# Reading the interface between a minibinder and a bacterial DUF452 protein

The target is a bacterial protein of the DUF452 family, possibly a single domain of it.

Target sequence: MSKNKVVVLFNGWGMDRNVVDHLTDNEWDLIEFSSYHNEKDLEKLVKNIEKYEEKVLISFSLGVYMAPIILKEYSNLFSMKIAINGTLIPYDDKLGIPKIIFDKTLEGWSTATKNLFNKRILRSDILLGRFLKNQPARSINDQKSELKFIKNSFLSYGEVKNIYDIAIISDDDRIFPKINQIGFWNDKARYKLLDSPHFPFYIFESFSELMEFIKN

Its site includes a helical stretch running from Ile100 to Arg120, with loops around Asp93 and Arg174. The binder, a 90-residue minibinder, meets it mainly through its first helix, along with two strands.

Starting binder: MEKTIIKAPFIDRDGEVKEIEFEAPVKSPEFALIFYMLWQDANQDPREDIENEEDAFKLLKKLAKDVKENPEKFDVPEELAKKIVEEVLK

Structure prediction before any mutation:
């Protein structure tokens, strides 16, 4: 039976649906976007979401930057647009991911550095264990190509227009530092703090729970 | 093997991005990445008041000492922890 609400999720770099599938519930369908270096069919997206009474955009991490670029005017289809743990200047020492961290992650991306990165975004052995049981099904080379593509997108487009209604900022974000996110969002959107590491989606059992947090 | 200059960024009292430098035989992407991650965490600790290069070098030495004494606190593999301590506290 088709639901009347949908979340369109623009995921973080290197992710796929595996890491957010647990959030689907009886209220919300999920359309997940990832692999930003691959072509996207926006006309198909628009037709697929037309039937829903409520359409919410959630963008996570580097997806926060990519969503406005990909969606363009179609961002207006969403009744609520939420940024989680990302900014619109993603390659920046004060307002994004610090440049040296971004560059060293890209330059040295491998199985070993991926393990270090996963520890950093989850911050606990329990959450890391859960992540690894259903981790993204993506190769190292594919992930590296995506990160390079995102960096090149920023070098080409620069800061993009804000489409977001609210920003969710994790207290323990070690990828987009909390102070950088506050510095960016403070004069651009209402923001809420979340007691979470960079990857926040294990805090919630469902999109309904996540939406309840956002609205309260 | 060629040595690499590590350029560790900080924000001074005027809000300007500056760097301190030290030379290390950085042979692995893992070493470089974990160092910059730890440096980022230490630099953003609100208990640390960094205004200039002297403060940044003191923070660097404090970081290396903390990693040496409490490697589990930093989620650093033991082999990398040894390398950080050796290179920084030389």
């Amino acid at each position: 039976m088709s639901k009347n609400k949908v979340v369109v999720l623009f995921n973080g770099w290197g992710m796929d649906r595996n890491v957010v599938d647990h959030l689907t519930d009886n209220e919300w369908d999920l359309i997940e976007f990832s692999s930003y270096h691959n072509e996207k069919d926006l006309e198909k997206l628009v037709k697929n979401i037309e039937k829903y009474e409520e359409k919410v955009l959630i963008s996570f991490s580097l997806g926060v930057y990519m969503a406005p670029i990909i969606l363009k005017e179609y961002s207006n289809l969403f009744s609520m647009k939420i940024a989680i743990n990302g900014t619109l200047i993603p390659y920046d020492d004060k307002l994004g991911i610090p440049k040296i961290i971004f560059d060293k992650t890209l330059e040295g991306w491998s199985t070993a550095t991926k393990n270090l990165f996963n520890k950093r975004i989850l911050r606990s052995d329990i959450l890391l264990g859960r992540f690894l049981k259903n981790q993204p099904a993506r190769s190292i080379n594919d992930q590296k190509s995506e990160l390079k593509f995102i960096k090149n997108s920023f070098l080409s487009y620069g800061e993009v227009k804000n489409i977001y209604d609210i920003a969710i900022i994790s207290d323990d974000d070690r990828i987009f530092p909390k102070i950088n996110q506050i510095g960016f969002w403070n004069d651009k959107a209402r923001y809420k703090l979340l007691d979470s590491p960079h990857f926040p989606f294990y805090i919630f059992e469902s999109f309904s729970e996540l939406m309840e947090f956002i609205k309260n | 093997m060629e040595k690499t200059i590590i350029k560790a960024p900080f924000i001074d009292r005027d809000g300007e991005v500056k760097e301190i430098e030290f030379e290390a035989p950085v042979k692995s992407p893992e070493f470089a990445l974990i160092f910059y991650m730890l440096w980022q965490d230490a630099n953003q600790d609100p208990r640390e008041d960094i205004e200039n290069e002297e403060d940044a070098f003191k923070l660097l030495k404090k970081l290396a000492k903390d990693v040496k004494e409490n490697p589990e606190k930093f989620d650093v593999p033991e082999e990398l922890a040894k390398k950080i301590v050796e290179e920084v506290l030389k």

All structures and binding effects here are computed rather than measured, and may be mistaken. Each mutant is built on the best design so far, called the baseline, and compared with it.

## 1. A32E

Q: Is A32E deleterious to binding of the target?

A: No, it is predicted to be advantageous. Ala32, in the binder's first helix, only grazes the target's Lys104. Glutamate is long enough to lie against that lysine and form a salt bridge with it, which probably explains the gain. This mutant becomes the baseline.

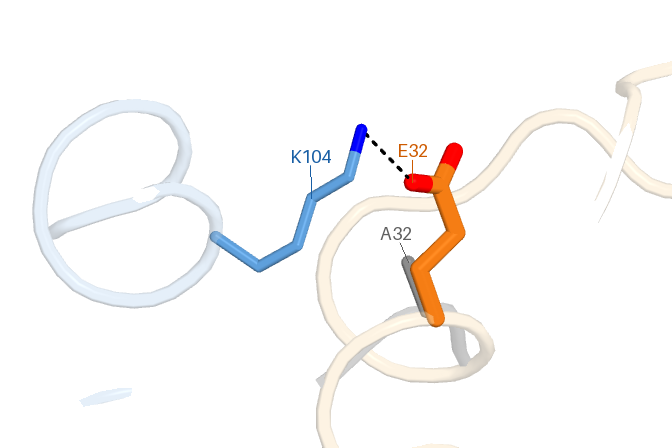
A32E beside the target's Lys104, with the old side chain in gray, the new one in orange and target residues in blue. In every panel, a dashed line is a polar contact in that particular model; the description keeps to bonds found in a majority of the models.

## 2. E16N

Q: Could E16N weaken the interaction with the target?

A: Unlikely; the predicted interaction stays similar. At this position on the binder's second strand, neither glutamate nor asparagine keeps a steady contact with the target, so there appears to be little to lose. The baseline stands.

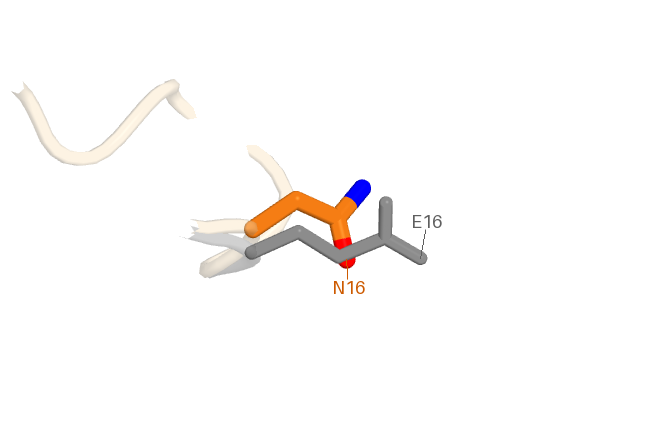
E16N, with no target residue near enough to be drawn.

## 3. I11Y+Q40Y+P46Y

Q: Would you expect I11Y+Q40Y+P46Y to help this binder engage the target?

A: Yes, it is predicted to help. On the binder's first strand, Ile11 rests against the target's Lys94. Tyr11 instead lies against Asp93, Pro98, Pro177, Ile179 and Asn180, and hydrogen bonds to Asn180 and the backbone of Asp93. In the first helix, Gln40 touches the target's Ile101 and hydrogen bonds to Arg120, whereas Tyr40 gives up that bond and covers Pro98, Ile100 and Ile101. Position 46 has no steady contact before or after.

The pose also shifts. The binder's Glu16 gains a salt bridge to Lys94 and its Glu30 a hydrogen bond to Ser110, while Met37 loses its backbone hydrogen bond to Arg120. Aromatic rings on proline and isoleucine surfaces are a plausible source of the gain, but no substitution is tested alone. All three pass into the baseline.

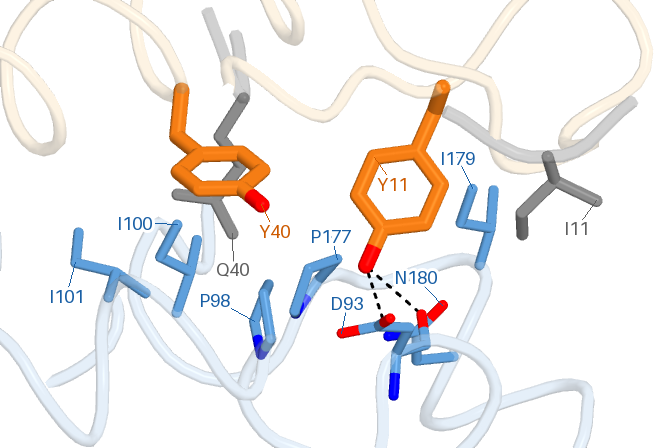
I11Y and Q40Y among the target's Asp93, Pro98, Ile100, Ile101, Pro177, Ile179 and Asn180.

## 4. E16Q

Q: Is binding to the target worse or better with E16Q?

A: Neither; predicted binding is about the same. Glutamine replaces the binder's salt bridge to the target's Lys94 with a hydrogen bond, suggesting that the charge here is dispensable. Glu16 stays.

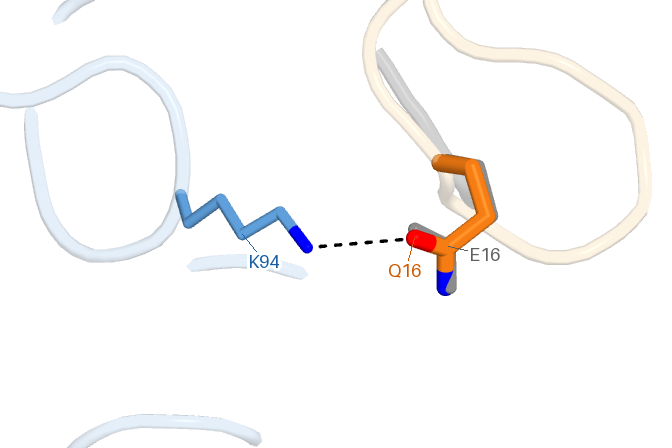
E16Q next to the target's Lys94.

## 5. L33F

Q: Where does the L33F mutant land relative to the baseline?

A: Far below it in predicted binding. Leu33, in the binder's first helix, nestles against the target's Lys104, Thr105, Gly108 and Thr113. Phenylalanine loses Gly108, and farther off the binder's Tyr11 parts from Pro177, Ile179 and Asn180. The likely reading is that this spot fits leucine closely, and a larger, rigid ring disturbs how the whole binder sits. Leu33 is retained.

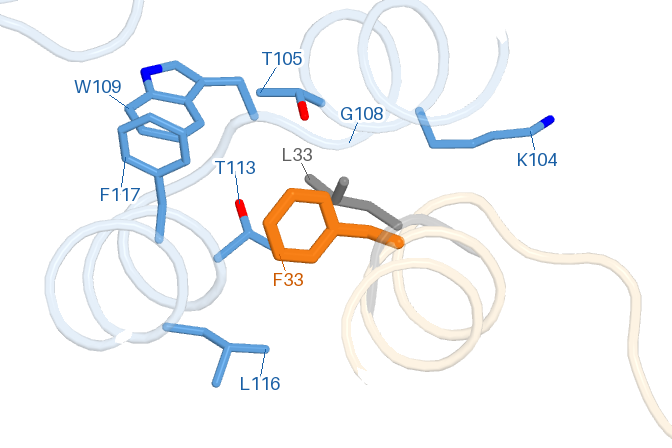
L33F amid target residues including Lys104, Thr105, Gly108 and Thr113.

## 6. K7R+L33S+R47Y

Q: Is K7R+L33S+R47Y deleterious to binding of the target?

A: Yes, it is predicted to be deleterious. The binder's Ser33 hydrogen bonds to the backbone of the target's Lys104 and still touches Gly108, but lacks leucine's packing against Thr105 and Thr113. Tyr47 loses the contact Arg47 makes with the target's Ile179, while position 7 only brushes Ile100 either way.

Despite some new contacts along the helix, the binder's Tyr11 leaves Pro98, Pro177 and Ile179. Serine may be too small for position 33, though the substitutions cannot be separated. None is kept.

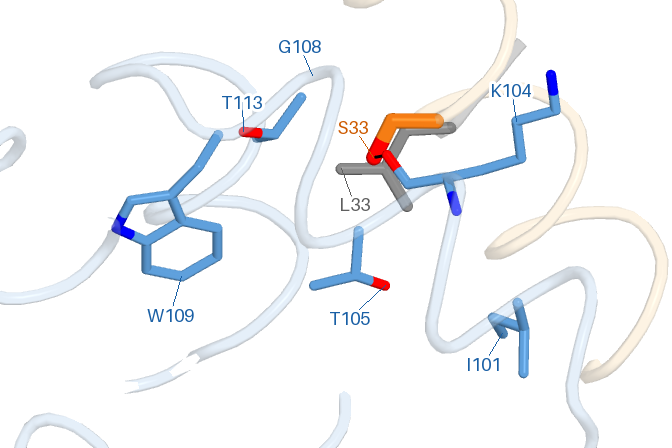
L33S with nearby target residues, including Lys104, Thr105, Gly108 and Thr113.

## 7. Y36E+Q44L+D75I

Q: Could Y36E+Q44L+D75I weaken the interaction with the target?

A: Yes, it is predicted to weaken it greatly. In the baseline, the binder's Tyr36 covers the target's Ile100, Ile101 and Lys104. Gln44 hydrogen bonds to the backbone of Asp173 and leans on Arg174, and Asp75, in a binder loop, forms a salt bridge with Lys119.

The mutant cannot be placed on the target reliably, so its contacts are unknown. Putting a charge where a ring covers isoleucines is a reasonable suspect, but only that. The baseline is unchanged.

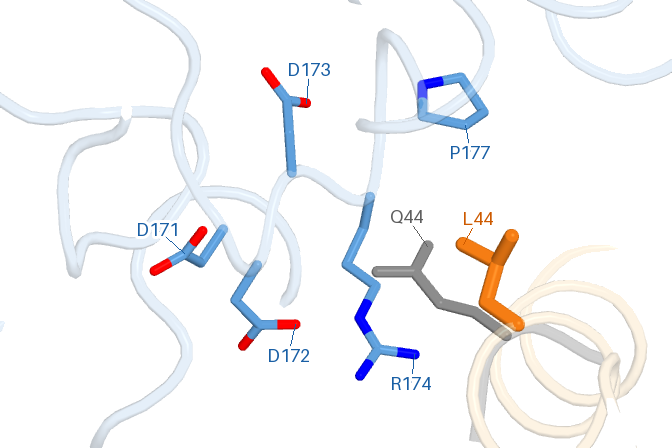
Q44L near the target's Asp171, Asp172, Asp173, Arg174 and Pro177.

## 8. E30M+I34L+F74Y

Q: Would you expect E30M+I34L+F74Y to help this binder engage the target?

A: No, it is predicted to hinder engagement. The binder's Glu30 hydrogen bonds to the target's Ser110 and lies against Ser110 and Thr113, whereas methionine only skims Ala112 and Thr113. Ile34 touches both Thr113 and Leu116, but leucine keeps only Leu116. Position 74 stays at the fringe of Leu116.

The binder's Leu33 also loses Gly108, so this end of the helix may sit more loosely, with no one substitution clearly responsible. The mutant is set aside.

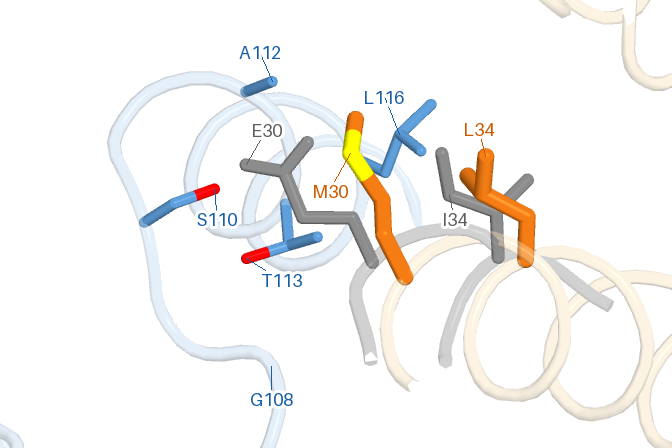
E30M and I34L facing the target's Gly108, Ser110, Ala112, Thr113 and Leu116.

## 9. Q44M

Q: Is binding to the target worse or better with Q44M?

A: Neither; it is essentially unchanged in the prediction. Methionine at this binder position gives up the hydrogen bond to the backbone of the target's Asp173, but keeps Arg174 and adds Pro177. Nonpolar packing may offset the lost bond. The baseline keeps Gln44.

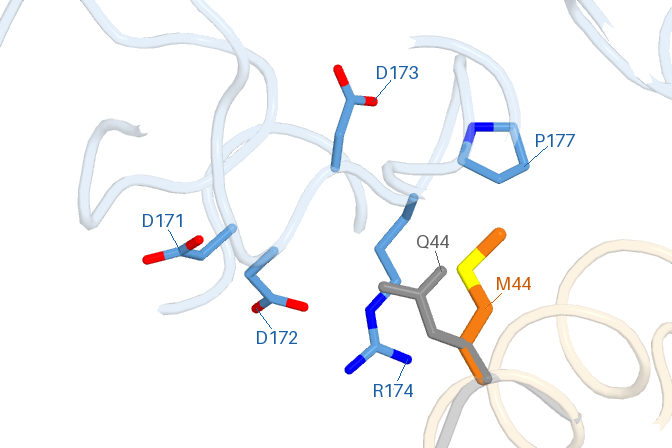
Q44M alongside target residues including Asp173, Arg174 and Pro177.

## 10. E30T

Q: Where does the E30T mutant land relative to the baseline?

A: On par in predicted binding. The binder's shorter Thr30 loses the hydrogen bond to the target's Ser110 and only grazes Gly108 and Thr113. That bond therefore seems to add little, and losing it is unlikely to explain mutant 8 by itself. Glu30 remains.

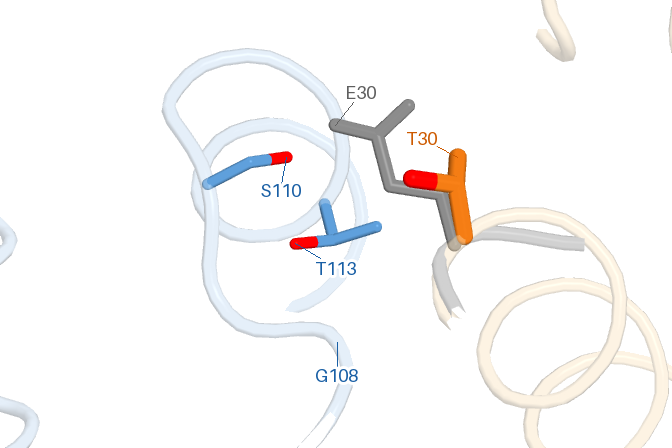
E30T near the target's Gly108, Ser110 and Thr113.

## 11. L33F+R47T+D75K

Q: Is L33F+R47T+D75K deleterious to binding of the target?

A: Yes, severely so in the prediction. The binder's Phe33 again loses the target's Gly108, and Tyr11 comes away from Pro98, Pro177 and Ile179. Thr47 lacks arginine's contact with Ile179, and Lys75 pairs with the target's Asp125 where Asp75 pairs with Lys119.

L33F alone causes a large predicted drop, so it could account for this one, which leaves the other substitutions hard to judge. None is carried forward.

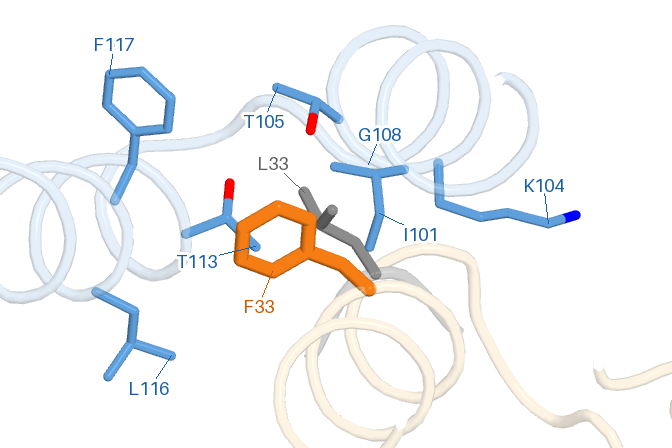
L33F surrounded by target residues including Lys104, Thr105, Gly108 and Thr113.

## 12. D75Y

Q: Could D75Y weaken the interaction with the target?

A: Unlikely; the modelled interaction stays much the same. Tyrosine in this binder loop still lies against the target's Lys119, without the salt bridge. Elsewhere, the binder's Met37 gains contact with Thr113 and its Asp41 with Arg174. The charge pair at position 75 appears replaceable, but the baseline keeps Asp75.

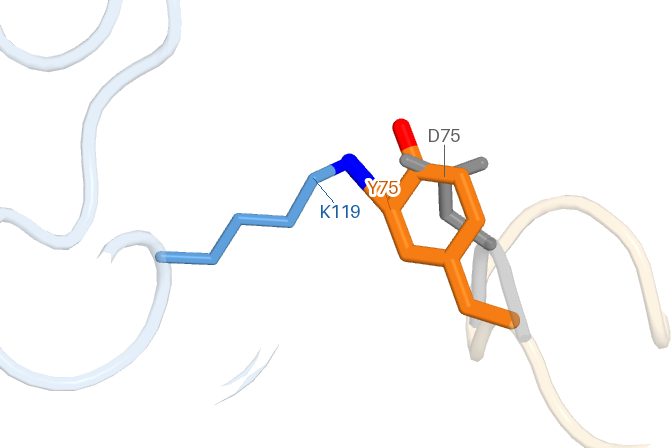
D75Y beside the target's Lys119.

## 13. E32P+I34L+F74V

Q: Would you expect E32P+I34L+F74V to help this binder engage the target?

A: No, it is predicted to hinder engagement badly. The binder's Pro32 still touches the target's Lys104 and avoids glutamate's closeness to the like-charged Glu107, but the salt bridge is gone. Leu34 and Val74 make no steady target contact, although the binder's Pro77 now reaches Leu116.

The binder also loses its contacts from Tyr11 to Pro98 and Pro29 to Glu107, and the hydrogen bond from Glu30 to Ser110. Proline lacks a backbone NH and may distort the helix, though its share of the effect is not isolated. The baseline holds.

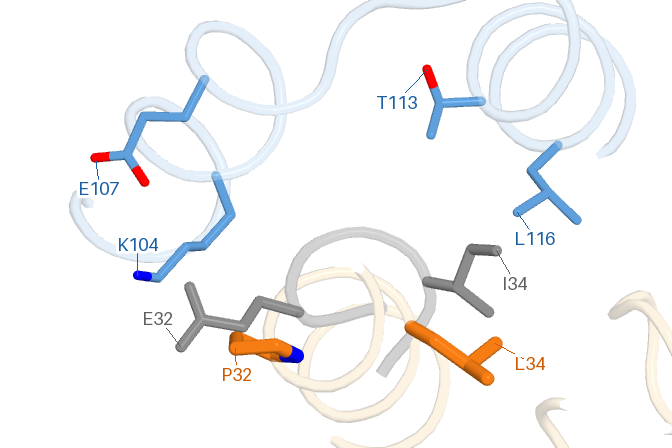
E32P and I34L opposite the target's Lys104, Glu107, Thr113 and Leu116.

## 14. V76T

Q: Is binding to the target worse or better with V76T?

A: Neither; the prediction hardly moves. Val76, in a binder loop, has no steady target contact, while threonine touches the target's Leu116. As with D75Y, the binder's Met37 picks up Thr113 and its Asp41 rests on Arg174. These additions seem to count for little, and Val76 stays.

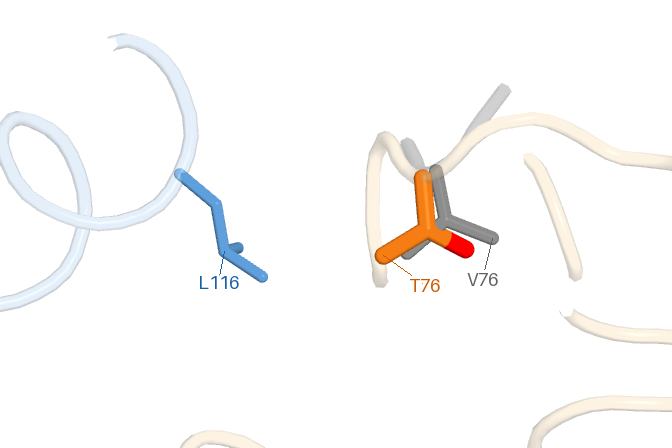
V76T next to the target's Leu116.

## 15. F31E

Q: Where does the F31E mutant land relative to the baseline?

A: Above it in predicted binding. Position 31 lies in the binder's first helix, and neither residue makes steady contact with the target, so the contacts do not explain the gain. An effect on the binder's own fold or overall charge is conceivable. This mutant becomes the baseline.

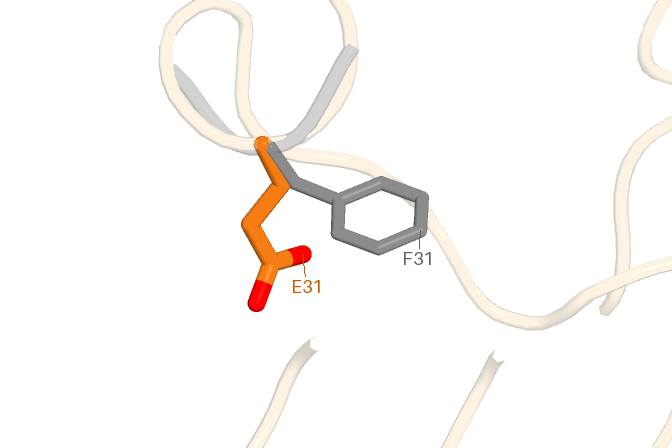
F31E, with no target residue within drawing range.

## 16. E30D

Q: Is E30D deleterious to binding of the target?

A: No, it is predicted to be neutral. Aspartate keeps the charge at this binder position but loses the hydrogen bond to the target's Ser110, making only glancing contact with Gly108 and Thr113. Like E30T, it suggests that the bond is optional. Glu30 is kept.

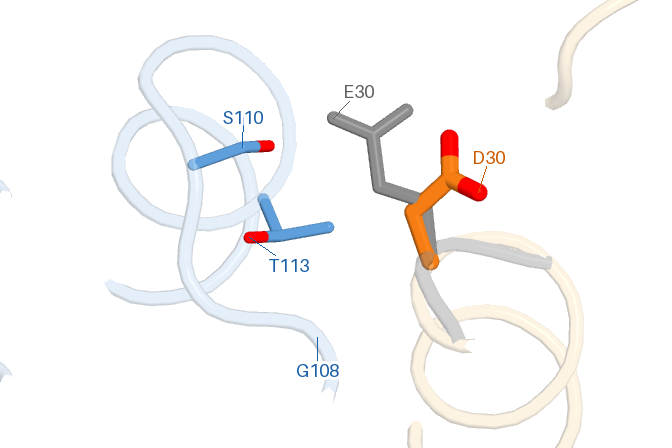
E30D by the target's Gly108, Ser110 and Thr113.

## What this target wants from a binder

The best design is mutant 15, which carries I11Y+F31E+A32E+Q40Y+P46Y. It is predicted to bind far better than the starting binder, with a confidently modelled interface.

Final binder: MEKTIIKAPFYDRDGEVKEIEFEAPVKSPEEELIFYMLWYDANQDYREDIENEEDAFKLLKKLAKDVKENPEKFDVPEELAKKIVEEVLK

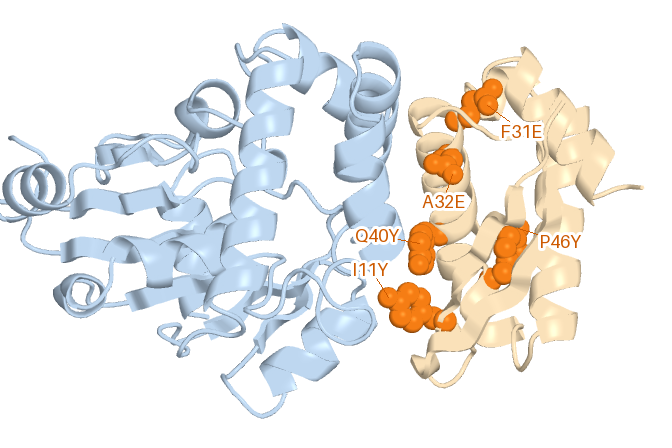
The final complex, with the target in pale blue, the binder in pale orange and side chains that differ from the start as orange spheres.

The predictions favor leucine at binder position 33, fitted against the target's Lys104, Thr105, Gly108 and Thr113, and an acidic residue at 32 to pair with Lys104. They also favor designs with tyrosines at 36 and 40 over the target's Ile100 and Ile101, and with Tyr11 bridging Asp93 and the Pro177 to Asn180 region, although none of these rings is tested alone. Glutamate is preferred to phenylalanine at 31, for reasons the interface does not reveal.

The binder's Ile34 and Met37 supply further packing, and Asp41 pairs with the target's Arg120 and Arg174, a contact whose value is untested. Binder positions 16, 30, 44, 75 and 76 each tolerate the single substitutions tried, with no predicted gain.

The clearest thing to avoid is phenylalanine at 33. Serine at 33, proline at 32, leucine at 34 and glutamate at 36 also call for caution, though each appears only in combinations predicted to bind less well. Several of the poorer mutants also loosen the packing of Tyr11 without altering that residue, so the predictions favor substitutions that leave both the binder's helix and its first strand seated.